# Substitutions in a minibinder against a Pseudomonadota sulfurtransferase

The target was a sulfurtransferase from Pseudomonadota.

Target sequence: MFAMLMGLKSIAPNELHGRIGQGGLTVVDVNARHSWLRARVPGAINLPPDIEAAMLPADQAAPLVFYCSNPLCRKAPQAARKAEKLGYADVRVMSAGITGWVGAHLPVESGEGAG

Starting binder sequence: SNAALNAELLFEYRQMLPLVQTMSKAEIRENYDFMKSAFRRYRKKNGGTPEYRIFAPYVEDLLRVMKRKL

Modelled complex:
Amino acid sequence: MFAMLMGLKSIAPNELHGRIGQGGLTVVDVNARHSWLRARVPGAINLPPDIEAAMLPADQAAPLVFYCSNPLCRKAPQAARKAEKLGYADVRVMSAGITGWVGAHLPVESGEGAG
Amino acid sequence: SNAALNAELLFEYRQMLPLVQTMSKAEIRENYDFMKSAFRRYRKKNGGTPEYRIFAPYVEDLLRVMKRKL
């Protein structure tokens, strides 16, 4: 909901799941570290919502997807807006968040990871 | 497509209803005020579009549900 109200592009959980398998996509979880450790989209990196350019791929054409907890969470729309202002050309929000991902019965990763 | 957009919005709407039921009055007030203000701006910019006609009923219903809890 807030992604559309803010004029941001969205992506549904099932579509994101299909896109992850293709490679070349950067998925950013802006939840707290503890939440990311418990359940995340497979391969998602954990960044704070106040993102900086150094935290993102150097290639600004690289597709980015941001998400947080649920459709009422504003952290991911805020991070996505900042990424657009930094010059990233293909930025989307998974508005459903990690709770929508789990509710769609999609696979999660847990525990310590590379990100 | 309009059908894909509606399916996504319905999925998010069904997620949001139980969240609203568990929120405190302070959380409801904050979300209501933000969503109402953001929706006014969205309506001014997008009113009359097919996307607006699909999106607006979901937002209006959520605002109505939130207002009942204030």

All structures and binding effects described here were computed, and none should be taken as a laboratory measurement.

## Trial 1: methionine 35 to valine

Binder Met35, in the second helix, rested against the target's Phe2. Replacing it with valine left predicted affinity about the same, so the starting design stood. Valine still reached Phe2, suggesting that this contact did not need methionine's length.

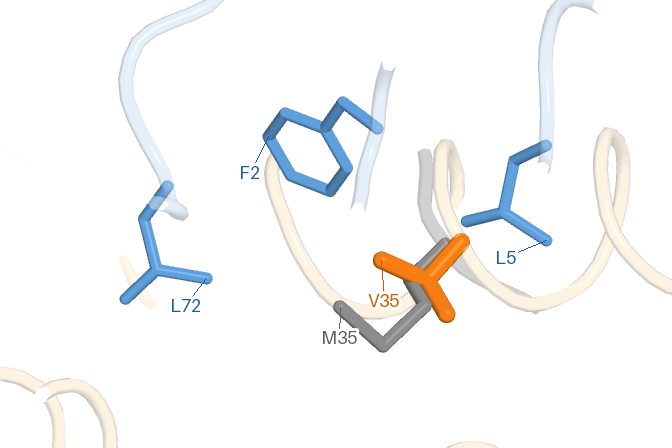
Methionine 35 to valine beside target Phe2, Leu5 and Leu72, with the old side chain gray, the new one orange and target residues blue. Here and below, any dashes link polar atoms that lie close in one sampled model; the description keeps to bonds found in a majority of the models.

## Trial 2: methionine 35 to tyrosine

The same methionine, next to target Phe2, became tyrosine. Predicted binding again hardly moved, and methionine stayed. The tyrosine touched target Phe2 and Arg74 and hydrogen-bonded to the backbone of Leu72. However, binder Met23 lost target Leu72 and binder Phe34 lost Phe2, so gains and losses may have cancelled.

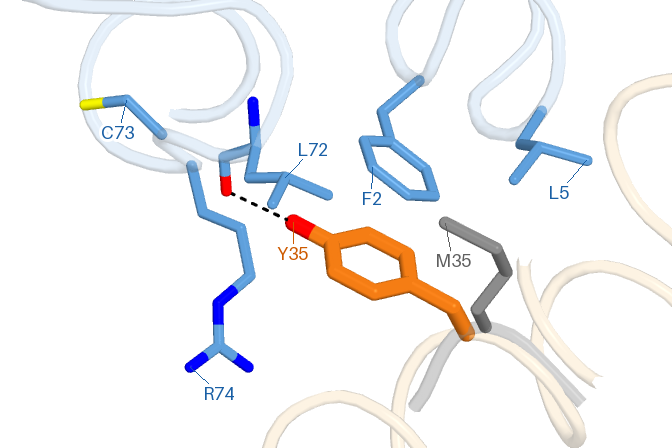
Methionine 35 to tyrosine, with target Phe2, Leu72 and Arg74.

## Trial 3: leucine 19 to tyrosine

In the binder's first helix, Leu19 lay against the target loop residues Asn70 and Leu72. Tyrosine made no appreciable difference to predicted affinity and was not kept. It met the same partners, which apparently accommodated a ring without rewarding it.

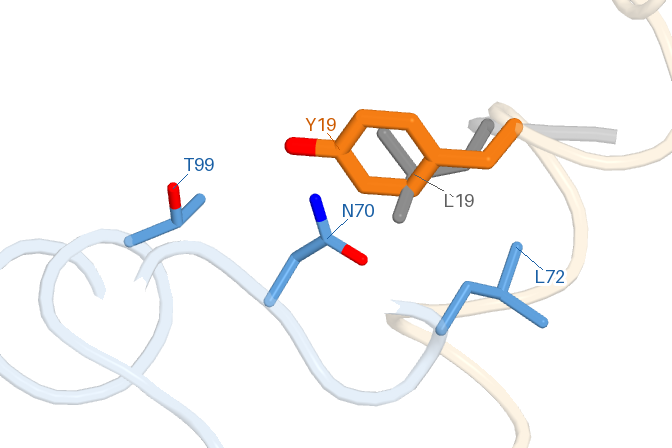
Leucine 19 to tyrosine, with target Asn70, Leu72 and Thr99.

## Trial 4: glutamate 12 to threonine

Glu12, also in the first helix, hydrogen-bonded to the backbone of target Met1 and touched Pro71. With threonine there, predicted binding was much stronger, and this became the best design so far. Thr12 gave up the hydrogen bond, kept Pro71 and added target Ser95 and Ala96. A closer fit against that loop probably outweighed the lost bond.

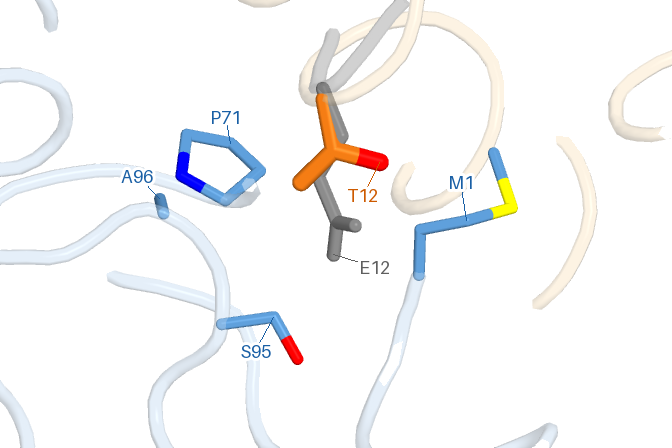
Glutamate 12 to threonine, with target Met1, Pro71, Ser95 and Ala96.

## Trial 5: leucine 9 to valine

Binder Leu9, in the first helix, only grazed target Met4. Predicted affinity was lower with valine, so leucine remained. Valine actually made firmer contact with Met4, leaving the result unexplained by the contacts. Its weaker preference for helices may have contributed.

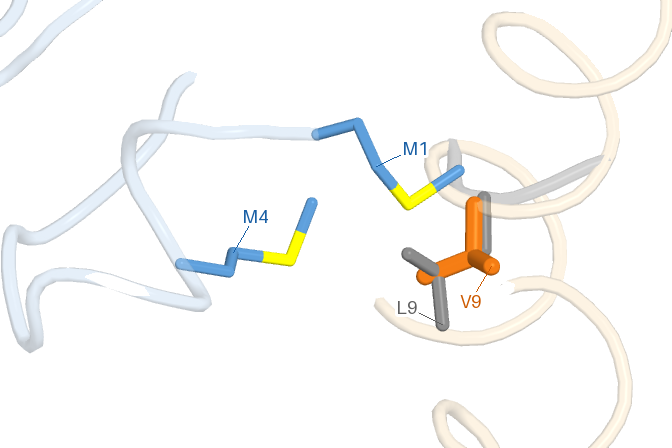
Leucine 9 to valine, with target Met1 and Met4.

## Trial 6: glutamine 15 to methionine

From the first helix, Gln15 touched target Pro71 and Ala96 and hydrogen-bonded to Thr99 and the Ala96 backbone. Methionine gave similar predicted binding and was set aside. It lay against target Pro71, Ala96, Thr99 and Gly100 without those bonds, so nonpolar contact seemed able to replace them.

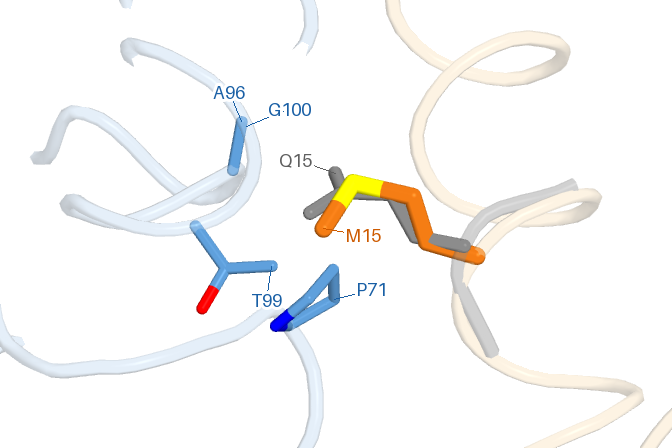
Glutamine 15 to methionine, with target Pro71, Ala96, Thr99 and Gly100.

## Trial 7: phenylalanine 11 to tryptophan

Phe11, in the first helix, covered target Ala96 and Gly100, small residues that can let a ring approach the backbone. Tryptophan made predicted binding much weaker and was dropped. It retained both partners, but binder Thr12 lost target Ser95 and Ala96, and binder Glu8 lost target Ala12. The larger ring may have propped the helix away from the surface.

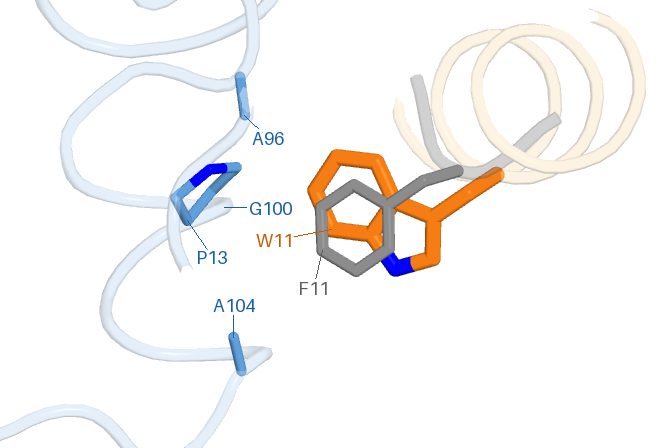
Phenylalanine 11 to tryptophan, with target Pro13, Ala96, Gly100 and Ala104.

## Trial 8: phenylalanine 55 to valine

The binder's third helix placed Phe55 against target Met1, Met4 and Leu5. Predicted affinity held roughly steady with valine, and phenylalanine stayed. Val55 merely brushed Leu5, but binder Leu9 and Val59 picked up target Met1, perhaps compensating for the missing ring.

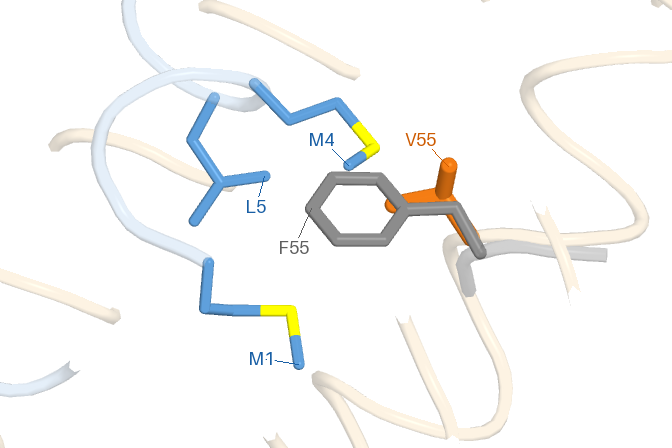
Phenylalanine 55 to valine, with target Met1, Met4 and Leu5.

## Trial 9: leucine 19 to histidine

Histidine replaced binder Leu19 beside target Asn70 and Leu72. Predicted affinity was far lower, and the substitution was discarded. His19 kept both neighbours, yet binder Phe11 lost target Ala96 and Gly100, and binder Glu8 lost target Ala12. Since tyrosine had been tolerated, bulk was an unlikely cause. The more polar imidazole may have changed how the helix sat.

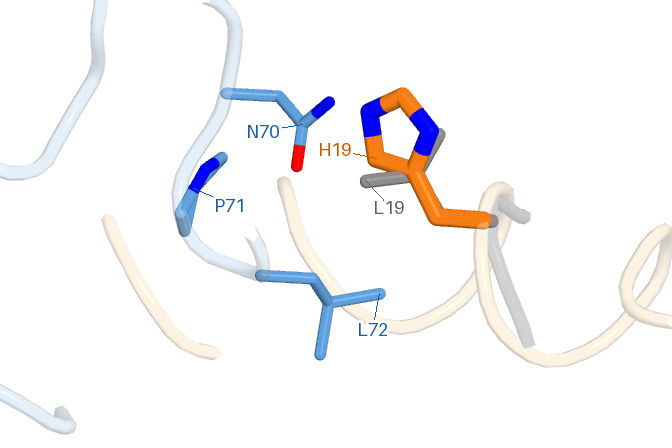
Leucine 19 to histidine, with target Asn70, Pro71 and Leu72.

## Trial 10: glutamate 30 to aspartate

Glu30, in the second helix, formed a salt bridge with target Arg74. Aspartate gave stronger predicted binding and joined Thr12 in the best design so far. The bridge persisted, and binder Leu9 gained contact with target Met1. The shorter acid plausibly held the same charge pair with less flexibility to lose on binding.

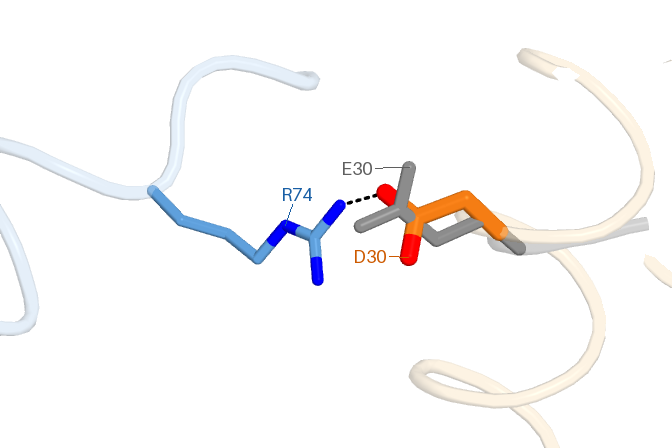
Glutamate 30 to aspartate, with target Arg74.

## Trial 11: phenylalanine 11 to aspartate

Binder Phe11, lying over target Ala96 and Gly100, was exchanged for aspartate. The result was far weaker predicted binding, so the ring was retained. Asp11 found no lasting partner, and binder Glu8 and Thr12 lost the same contacts as with tryptophan. A short, charged side chain probably could not cover this largely nonpolar patch.

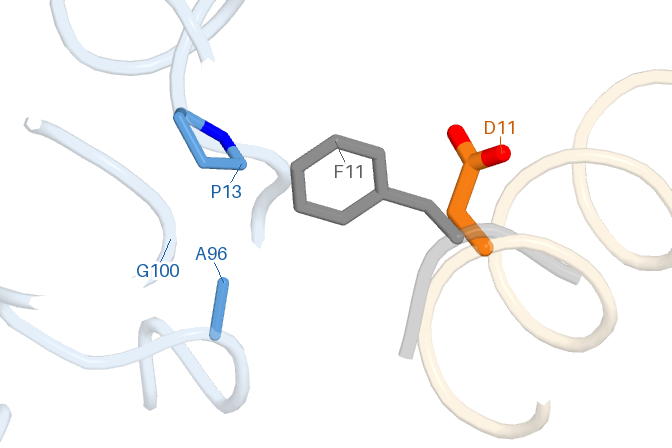
Phenylalanine 11 to aspartate, with target Pro13, Ala96 and Gly100.

## Trial 12: threonine 12 to glutamate, glutamine 15 to isoleucine and asparagine 31 to threonine

Three binder positions changed together. Thr12 had touched target Pro71, Ser95 and Ala96, while Gln15 had met Pro71 and hydrogen-bonded to Ala96 and Thr99. Asn31, in the second helix, had only skimmed target Phe2, Leu72 and Arg74. Predicted affinity was higher, and all three substitutions entered the best design so far.

The restored Glu12 regained its bond to the target's Met1 backbone, kept threonine's partners and added a hydrogen bond to Ser95. Ile15 sat against target Pro71 and Thr99, and Thr31 against target Phe2. Binder Phe11 extended to target Gly103 and Ala104, although binder Glu8 lost its bond to target Ser10 and binder Leu19 left target Leu72.

No single substitution could be credited. Still, glutamate now reached Ser95 and Ala96, which it had not at the start, so its value may have depended on its neighbours.

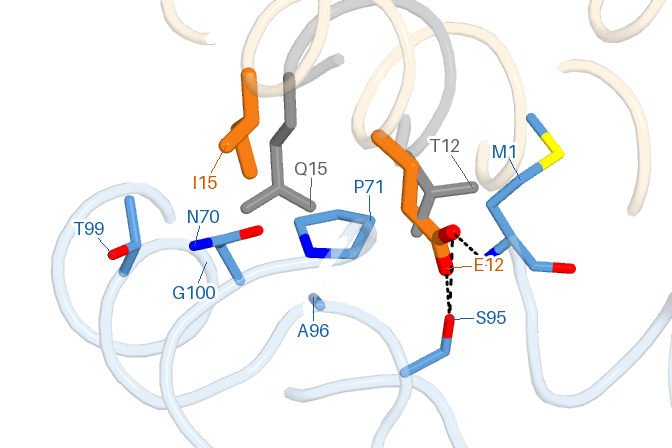
Threonine 12 to glutamate and glutamine 15 to isoleucine, with target Met1, Pro71, Ser95, Ala96 and Thr99.

## Trial 13: isoleucine 15 to methionine

Binder Ile15, in contact with target Pro71 and Thr99, became methionine. Predicted binding was weaker, and isoleucine stayed. Met15 kept those partners and added target Gly100, but binder Phe11 lost target Gly103 and Ala104, and binder Glu12 lost its bond to target Ser95. The longer side chain may have fitted at its neighbours' expense.

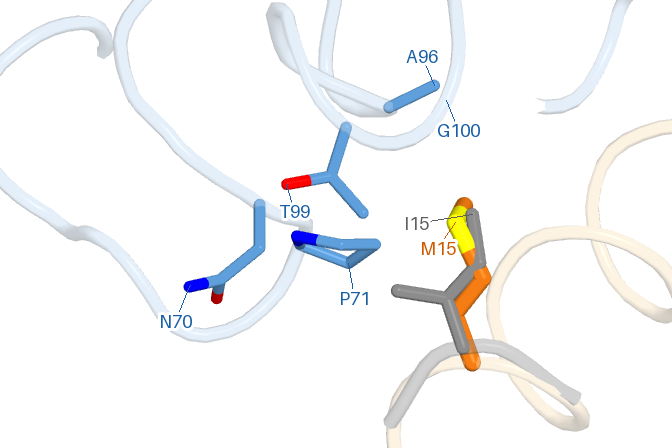
Isoleucine 15 to methionine, with target Pro71, Thr99 and Gly100.

## Trial 14: phenylalanine 55 to isoleucine

Isoleucine took the place of binder Phe55, which touched target Met1, Met4 and Leu5. Little changed in predicted affinity, and the substitution was not carried forward. Ile55 made only glancing contact with Met4 and Leu5, while binder Glu8 and Leu9 reached target Met4 and Met1, respectively. As with valine, the ring seemed dispensable.

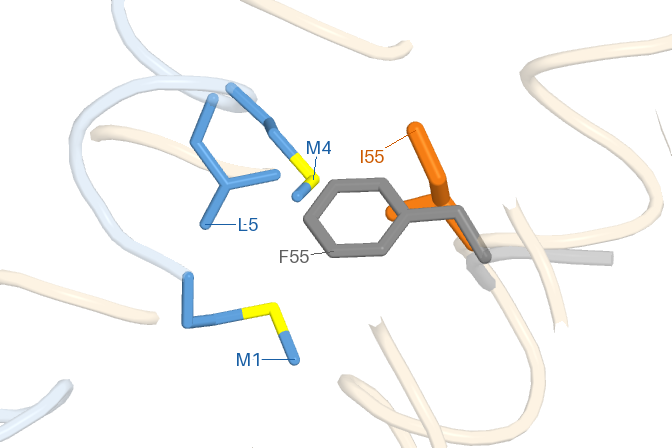
Phenylalanine 55 to isoleucine, with target Met1, Met4 and Leu5.

## Trial 15: leucine 19 to valine

Binder Leu19, by now touching only target Asn70, was shortened to valine. Predicted binding was comparable, so leucine remained. Val19 reached both Asn70 and Leu72 on the target, but the recovered contact apparently added little.

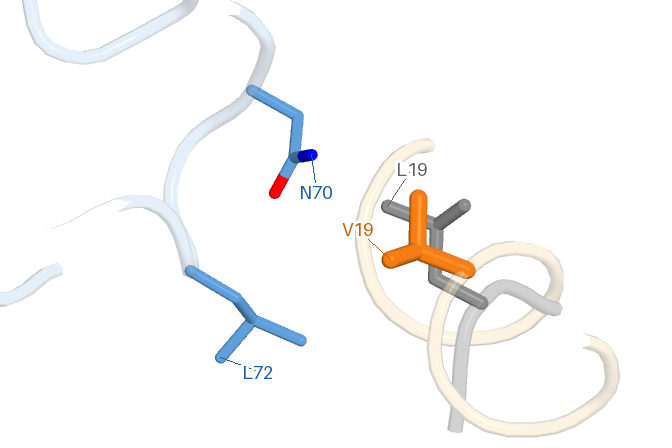
Leucine 19 to valine, with target Asn70 and Leu72.

## Trial 16: isoleucine 15 to threonine

Threonine replaced binder Ile15 against target Pro71 and Thr99. Predicted affinity came out much lower, and isoleucine was kept. Thr15 held only Pro71. Binder Glu12 lost target Ala96 and its bond to Ser95, and binder Thr31 lost target Phe2. Threonine was probably too small to span Pro71 and Thr99 as glutamine, methionine and isoleucine had.

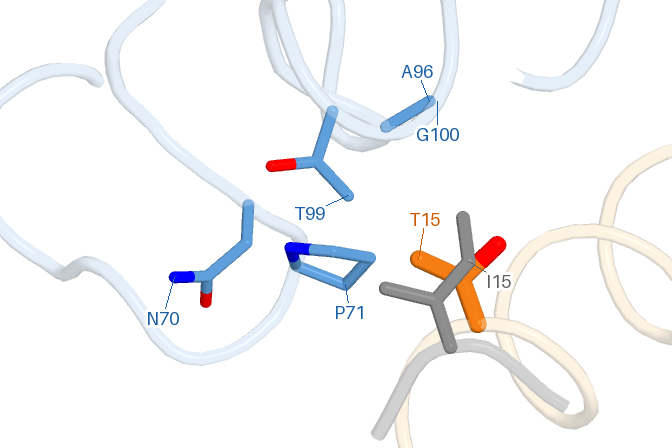
Isoleucine 15 to threonine, with target Pro71, Ala96 and Thr99.

## The final design

The best design overall came from trial 12, with far stronger predicted binding than the start. It carried glutamine 15 to isoleucine, glutamate 30 to aspartate and asparagine 31 to threonine, while position 12 had returned to glutamate.

Final binder sequence: SNAALNAELLFEYRIMLPLVQTMSKAEIRDTYDFMKSAFRRYRKKNGGTPEYRIFAPYVEDLLRVMKRKL

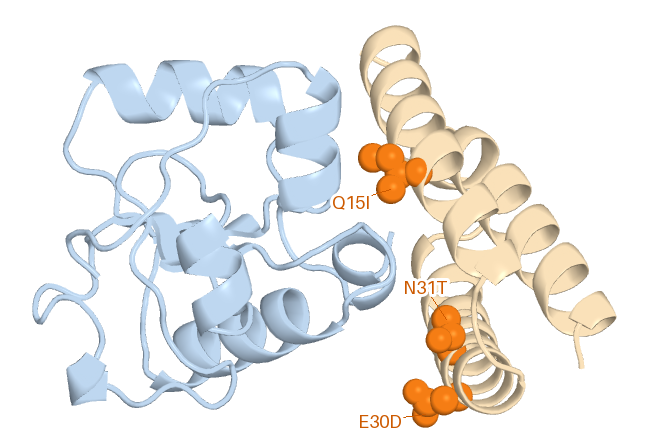
The whole final complex, with the target pale blue, the binder pale orange and side chains that differ from the start as orange spheres.

## What this target wants from a binder

The predictions favored a closely seated first helix. That meant phenylalanine at binder position 11 over target Ala96 and Gly100, and a residue at 12 that reached target Ser95 and Ala96: threonine, or glutamate in the company of binder Ile15 and Thr31. At 15, isoleucine against target Pro71 and Thr99 was preferred to methionine. In the second helix, aspartate at 30 was favored over glutamate opposite target Arg74.

Binder positions 35 and 55, facing the target's nonpolar N-terminal stretch, tolerated different sizes, and 19 accepted leucine, valine or tyrosine. The predictions argued most strongly against tryptophan or aspartate at 11, threonine at 15 and histidine at 19, and also against valine at 9. The largest drops in predicted affinity all came with lost contacts between other first-helix residues and the target around Ala96.